Designing a minibinder against the Obg domain of Leptospira GTPase Obg

The target is the Obg domain of the GTPase Obg from Leptospira borgpetersenii serovar Hardjo-bovis. The site consists mostly of glycine-rich loops, with some aromatic, proline and charged side chains among them.

Target sequence: ESFVDEVAIEVFAGHGGAGSVHFRREKYVEFGGPDGGDGGTGGNVIIRPNLSMYTLDKYLSKRKFKAEAGFPGVGDNCSGKKGEDLILFVPLGTQIYDEETGDLLFDFVTDTQEFVVARGGRGGKGNTHFKSSTNQTPRFAQPGEEGEYKFLRLSLKLL

Starting 70-residue binder: MTTYIITVTESEENGRTVYILSYRKADEPESETIYGPFPHEMVVEDALEKLIKALKSLGDSKIIIKREKQ

Predicted structure:
Amino acid sequence: ESFVDEVAIEVFAGHGGAGSVHFRREKYVEFGGPDGGDGGTGGNVIIRPNLSMYTLDKYLSKRKFKAEAGFPGVGDNCSGKKGEDLILFVPLGTQIYDEETGDLLFDFVTDTQEFVVARGGRGGKGNTHFKSSTNQTPRFAQPGEEGEYKFLRLSLKLL
Amino acid sequence: MTTYIITVTESEENGRTVYILSYRKADEPESETIYGPFPHEMVVEDALEKLIKALKSLGDSKIIIKREKQ
């Protein structure tokens, strides 16, 4: 195992899931009111310390990490599932910098810490949210928001 | 077992290509769920993947995928 104390990685939080366009099926009504569900939130990228890690060498071969996108909404006001969070592990003593700005984002000094480094995108609203007095049957929904992107420098302090 | 028909439709809006994703149960042709429009093929393909996973999580299912150009 080679010792690596500094590496740059890219992280992509999950995209929010799409909101849906759907209408209730009601007896004797061709188009019922809107009931499209919202998309789920995209997964976060979270960094945690791991006491069994002493080097950053696992990040030499894979430099891009993407959390799961949120799931699309379905009819009957059923929201999509939240995308699964992505947990990345670093040795205790690792500092996280924004590679583009140089800012220190977080410093792992105890093994109970965790840091949400990139937040998942908000799920898109289903057509239910767009019903109005002038549009009782809205035929559009939001596609969901992009999750955060971060370009990080991981720096392990040797103390 | 539920059979779902998922359709990815490529069409044009204001001179640019957009994508619509929709699905319905095969035995409920009047109850369609629609997503989009999506600005890029890569975005709609990700949505399609997630939709398939969501539908399969609801129970034993068969997925039929149609691709259409408008």
């Amino acid at each position: 195992e080679s010792f690596v104390d500094e590496v740059a990685i890219e992280v992509f939080a999950g995209h929010g899931g799409a909101g849906s366009v759907h209408f209730r099926r009601e007896k004797y009504v061709e188009f019922g009111g809107p009931d499209g569900g919202d998309g789920g939130t995209g997964g976060n990228v979270i960094i945690r310390p791991n006491l069994s890690m002493y080097t950053l060498d696992k990040y030499l071969s894979k430099r891009k990490f993407k959390a799961e996108a949120g799931f699309p909404g379905v009819g009957d006001n059923c929201s999509g599932k939240k995308g699964e969070d992505l947990i990345l592990f670093v040795p205790l003593g690792t500092q996280i910098y924004d590679e583009e700005t140089g800012d220190l984002l977080f410093d792992f000094v105890t093994d109970t810490q965790e840091f949400v480094v990139a937040r998942g995108g908000r799920g898109g609203k289903g057509n239910t949210h767009f019903k109005s007095s002038t549009n009782q049957t809205p035929r559009f929904a939001q596609p969901g928001e992009e999750g955060e992107y971060k370009f990080l420098r991981l720096s392990l302090k040797l103390l | 077992m539920t059979t779902y028909i998922i359709t990815v439709t490529e069409s044009e809006e204001n001179g640019r290509t957009v994508y619509i994703l929709s699905y319905r149960k095969a035995d409920e042709p009047e109850s369609e769920t629609i997503y989009g429009p999506f600005p890029h093929e890569m975005v709609v393909e990700d949505a399609l993947e997630k939709l398939i996973k969501a539908l399969k999580s609801l129970g034993d299912s068969k997925i039929i995928i149609k691709r259409e150009k408008q």

All structures here are computed, and each effect on binding comes from calculation rather than measurement. Every mutant is compared with its parent, the best design up to that point.

Mutant 1 is Ser31→His + Lys50→Trp + Lys53→Tyr. Binder loop residue Ser31 touches target His22 and Arg25. On the binder helix, Lys50 lies against target Glu68, Ala69, Phe71 and Pro72, and Lys53 also meets that Phe71. The result is a predicted loss. The binder can no longer be placed reliably, perhaps because the new rings are too bulky.

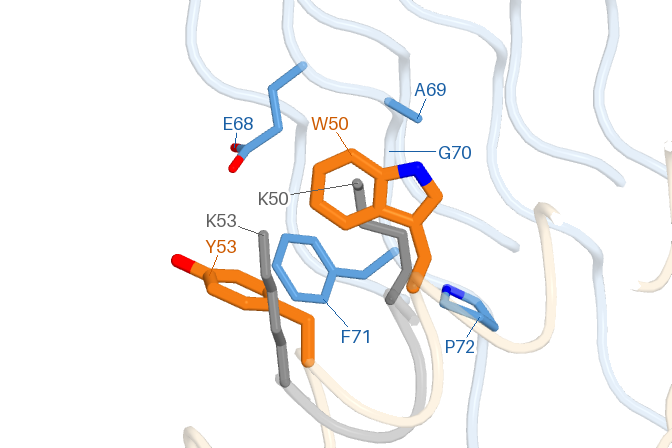
Lys50→Trp and Lys53→Tyr beside target Glu68 to Pro72, with old side chains gray, new ones orange and target residues blue. Each close-up shows one of several predicted models, with close polar atoms joined by dashes; the description keeps to bonds found in a majority of the models.

Mutant 2 is Tyr23→His + Glu30→Trp + Tyr35→Lys + Gly36→Trp. Binder Tyr23 and Gly36 only graze the target, while Glu30 forms a salt bridge with target Arg25. Tyr35, on the third strand, covers target Ala18 to Ser20 and Pro72 and hydrogen-bonds to the Gly73 backbone. This mutant comes out behind in the prediction. Its placement is uncertain, and losing the ring at 35 is one plausible cause.

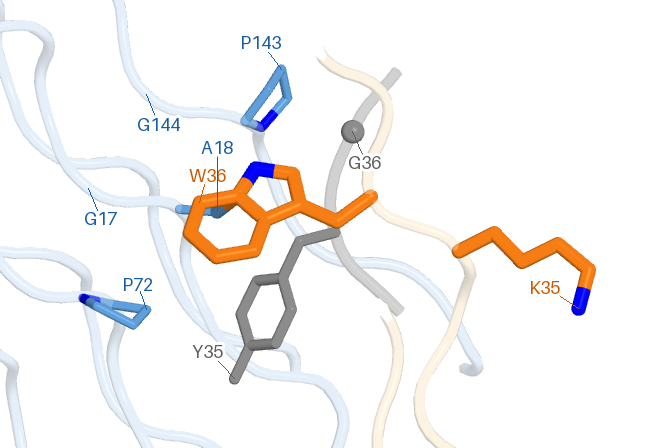
Tyr35→Lys and Gly36→Trp near target Ala18, Pro72 and Pro143, with the parent superimposed.

Mutant 3, Glu30→Gly + Phe38→Asp + Lys50→Gln, replaces the partner of target Arg25, a loop ring resting on target Ala18, and the lysine beside target Glu68. It is expected to reduce affinity. No dependable binding mode emerges, so contacts cannot tell us which mutation is responsible.

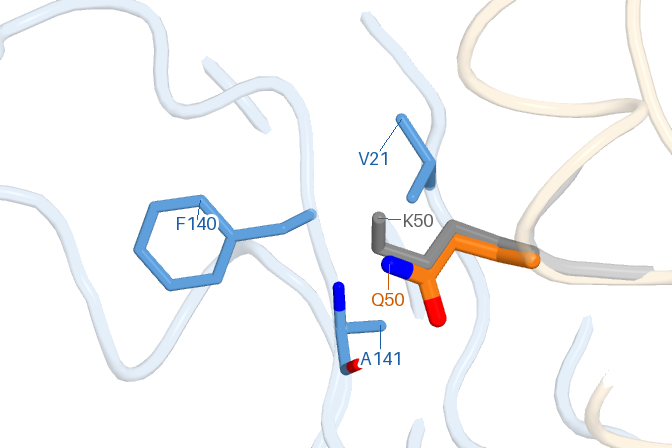
Lys50→Gln with target Val21, Phe140 and Ala141, the parent overlaid on the new pose.

Mutant 4 is Ile34→Val + Leu51→Phe. Strand residue Ile34 shares a backbone hydrogen bond with target Val21, and helix residue Leu51 sits against target Pro72. The pair gives a predicted loss. The modelled complex is unreliable, possibly because phenylalanine crowds the proline or valine supports the strand less well.

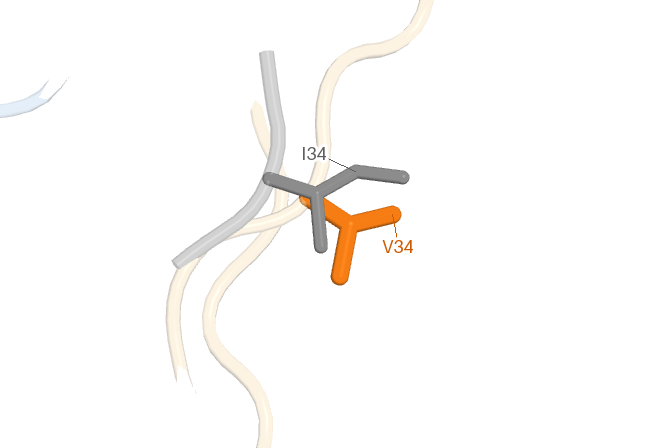
Ile34→Val with the parent superimposed and no target residue near enough to draw.

Mutant 5 is Val43→Ile + Lys50→Gln, both on the helix. Val43 has no lasting contact, and Lys50 lies along target Glu68, Ala69, Phe71 and Pro72. This is a predicted gain and becomes the parent. Ile43 reaches target His15, and Gln50 hydrogen-bonds to the backbone of target Ala69. Binder Asp46 and Lys53 gain salt bridges to target Lys66 and Glu68 respectively, and Phe38 reaches target Pro143. An extra methyl group and a backbone-binding amide probably help seat the helix.

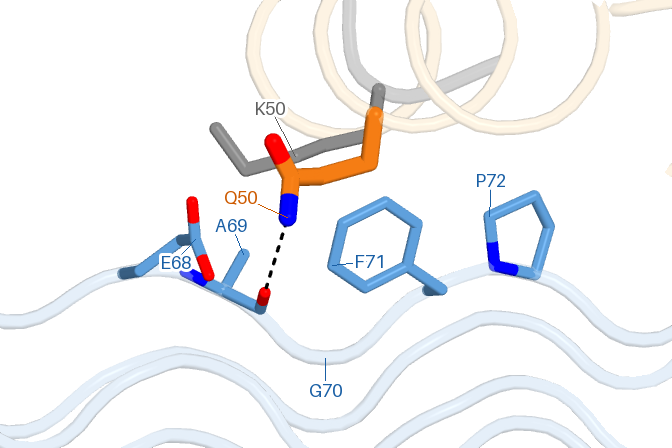
Lys50→Gln beside target Glu68, Ala69 and Phe71.

Mutant 6 is Ser31→Asp + Tyr35→His + Met42→Phe. Ser31 leans on target Arg25, Tyr35 spans the target loops carrying Ala18 and Pro72, and helix residue Met42 brushes target Lys66. The prediction puts it behind. Asp31 adds a hydrogen bond to target His22, but binder Thr33 loses its contact there. His35 keeps the bond to target Gly73 while giving up Gly19, and Phe42 hardly reaches the target. The lost packing may outweigh the new bond.

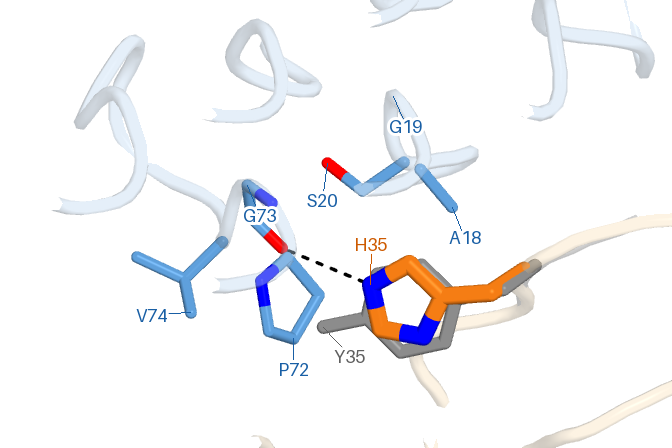
Tyr35→His among target Ala18, Ser20, Pro72 and Gly73.

Mutant 7 is Tyr35→Asn + Asp46→Glu + Glu49→Lys + Lys62→Glu. Tyr35 bridges the two target loops and Asp46 pairs with target Lys66, while the other two make no regular contact. Affinity is expected to fall. There is no trustworthy pose to inspect, though asparagine may be too small to replace the ring.

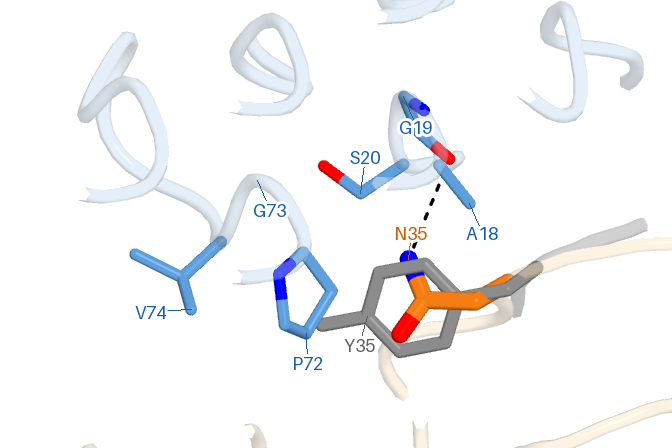
Tyr35→Asn with target Ala18 to Ser20 and Pro72 to Val74.

Mutant 8, Ser31→Trp + Leu51→His, changes residues that touch target Arg25 and Pro72 respectively. The predicted loss is large, and the binder finds no well-defined position. Bulk in the loop or polarity at a hydrophobic contact could each contribute.

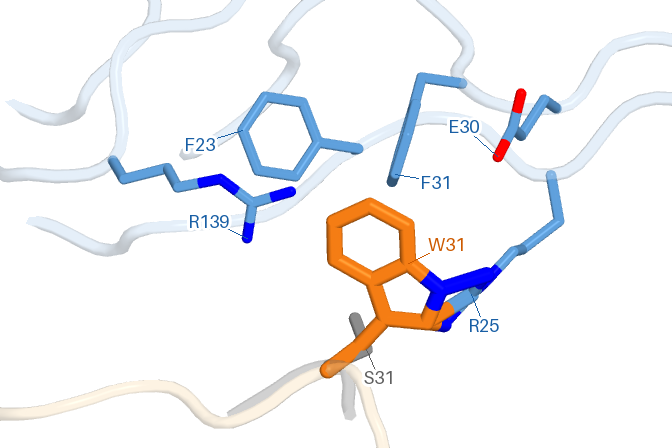
Ser31→Trp near target Phe23, Arg25 and Arg139, with the parent overlaid.

Mutant 9 is Ser31→Asp + Gln50→Lys + Lys62→Glu. Ser31 touches target Arg25, Gln50 bonds to target Ala69, and Lys62, on the fourth strand, has no steady partner. It comes out behind in the prediction. Asp31 and Lys50 form salt bridges with target Arg25 and Glu68, but the backbone bond disappears, as do the bridges from binder Asp46 and Lys53 and the packing of Leu51. Lys50 seems to compete with Lys53 for the same glutamate, so a new salt bridge need not be a net benefit.

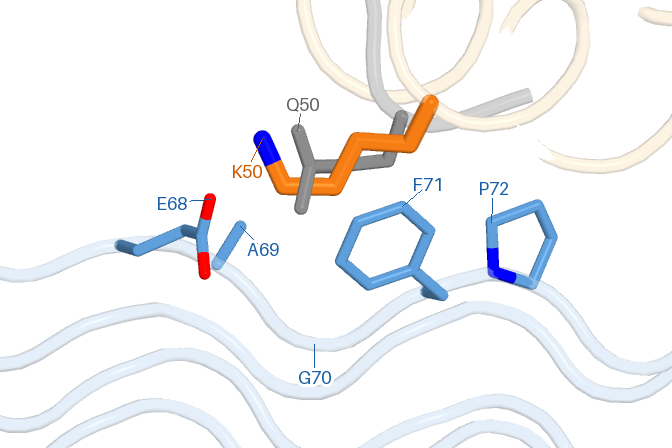
Gln50→Lys alongside target Glu68, Ala69 and Phe71.

Mutant 10 is Phe38→Gly + Ile43→Thr + Ala54→Tyr. Phe38 rests on target Ala18 and Pro143, Ile43 on target His15, and helix residue Ala54 skims target Phe71. These mutations are expected to reduce affinity sharply. No reliable placement remains, plausibly because two hydrophobic contacts are stripped back while a large ring is added in limited space.

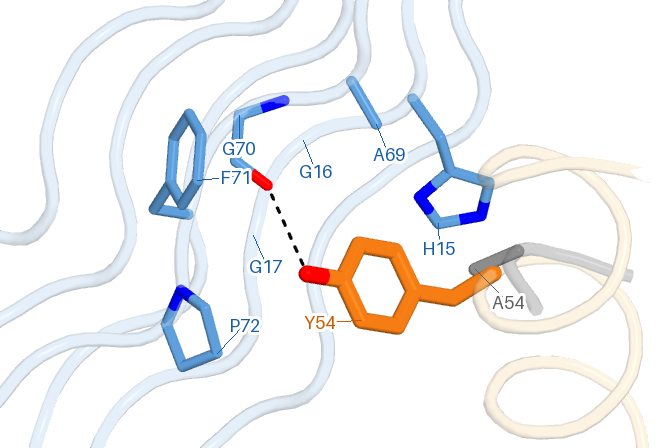
Ala54→Tyr with target His15, Phe71 and Pro72, the parent superimposed.

Mutant 11 is Ser31→Asp + Tyr35→His + Ala47→Gln + Leu58→Lys. Ser31 meets target Arg25 and Tyr35 spans the two loops, while helix residues Ala47 and Leu58 lack consistent contacts. It comes out far ahead in the prediction and becomes the parent. Gln47 lies against target Gly17 and Pro72 and hydrogen-bonds to the backbones of Ala18 and Gly70. Asp31 engages target His22 and Arg25, His35 retains the bond to target Gly73, and Lys58 just grazes target Val74. Because Asp31 and His35 also appear in mutant 6, Gln47 is the likeliest source of the gain, its amide tying both loops together, although it is not tested alone.

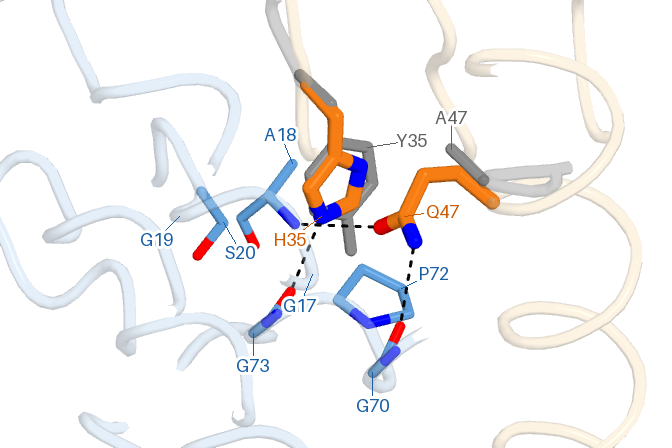
Tyr35→His and Ala47→Gln among target Gly17, Ala18, Gly70, Pro72 and Gly73.

Mutant 12 is His40→Thr + Met42→Phe + Ala54→Val. Loop residue His40 has no stable contact, Met42 brushes target Lys66, and Ala54 now rests on target Phe71. The set is expected to enhance affinity and is carried forward. Thr40 and Phe42 make no lasting contact, and binder Gln50 loses a hydrogen bond to target Glu68. Val54 may cover target Phe71 more fully, but the contacts do not clearly explain the gain.

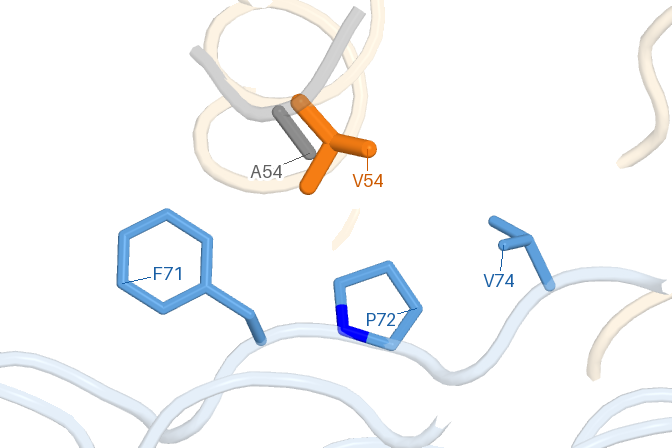
Ala54→Val next to target Phe71, Pro72 and Val74.

Mutant 13 is Asp31→Ser + His35→Asn + Gln47→Ala. Asp31 touches target His22 and Arg25, while His35 and Gln47 each link the two target loops. A large predicted loss follows. Ser31 holds only target His22, and Ala47 cannot make glutamine's hydrogen bonds. Asn35 bonds to the backbones of target Gly19 and Gly73 but loses the ring's packing. This fits an important role for Gln47 and suggests that hydrogen bonds alone are insufficient at 35.

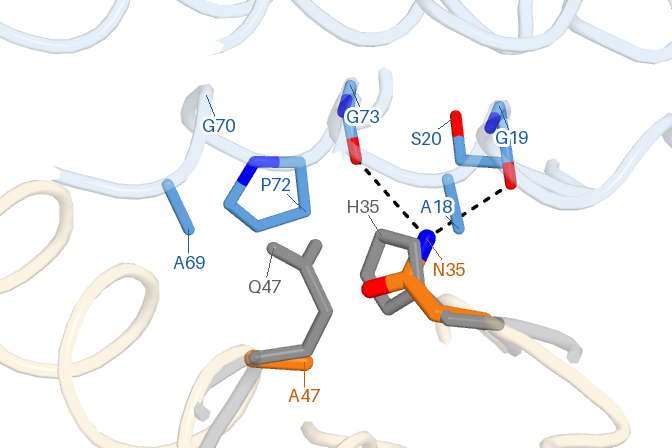
His35→Asn and Gln47→Ala with target Ala18, Gly19, Gly70 and Gly73.

Mutant 14, Ile34→Val + Asp46→Tyr, alters the backbone partner of target Val21 and the salt-bridge partner of target Lys66. It falls far behind in the prediction. Val34 keeps the backbone bond, but Tyr46 offers the lysine only a hydrogen bond. Binder Gln47 also trades its bond to target Gly70 for one to target His15. The missing charge is a likely cause, although Val34 is also in mutant 4 and may share the blame.

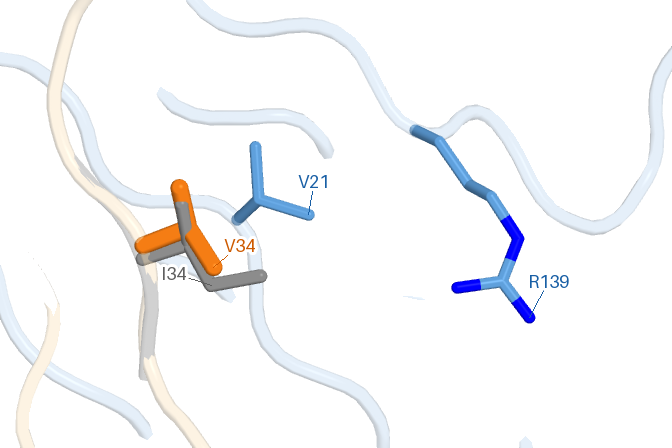
Ile34→Val near target Val21 and Arg139.

Mutant 15 is His35→Asp + Leu51→Met. His35 contacts target Ala18, Ser20, Pro72 and Gly73, and Leu51 meets the same proline. The outcome is a large predicted loss. Met51 preserves its contact, whereas Asp35 bonds to target Ser20 and lets go of Pro72 and Gly73. A short carboxylate probably cannot span both loops as a ring does.

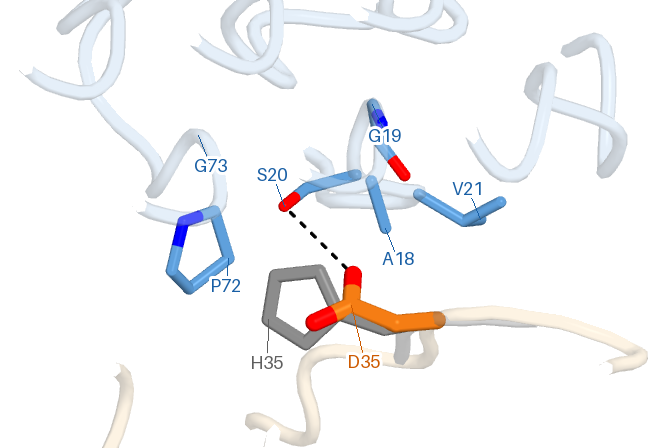
His35→Asp among target Ala18, Ser20, Pro72 and Gly73.

The best design overall is mutant 12, far ahead of the start in the prediction. It carries Ser31→Asp + Tyr35→His + His40→Thr + Met42→Phe + Val43→Ile + Ala47→Gln + Lys50→Gln + Ala54→Val + Leu58→Lys.

Final sequence: MTTYIITVTESEENGRTVYILSYRKADEPEDETIHGPFPTEFIVEDQLEQLIKVLKSKGDSKIIIKREKQ

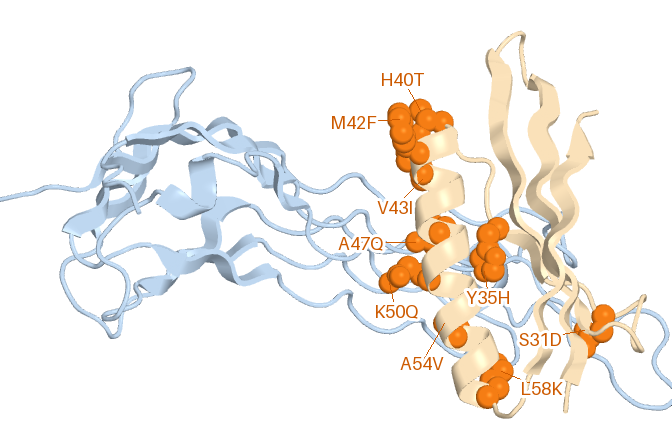
The whole final complex, with the target pale blue, the binder pale orange and side chains that differ from the start as orange spheres.

The predictions favor a binder that hydrogen-bonds to the exposed backbone of the target's loops. That means glutamine at 47 for target Ala18 and Gly70, glutamine at 50 for target Ala69, a hydrogen-bonding ring such as histidine or tyrosine at 35 for target Gly73, and the backbone of Ile34 paired with target Val21. Around these, they favor hydrophobic side chains: Phe38 on target Ala18 and Pro143, Ile43 on target His15, Leu51 on target Pro72 and Val54 on target Phe71. Charged residues complete the modelled interface, with Asp31 at target His22 and Arg25, Asp46 at target Lys66 and Lys53 at target Glu68.

The predictions disfavor removing the rings at 35 or 38, shortening Gln47, losing the charge at 46, restoring lysine at 50, and placing rings at 31, 50, 51, 53 or 54. Since every mutant combines several mutations, each of these preferences remains an inference.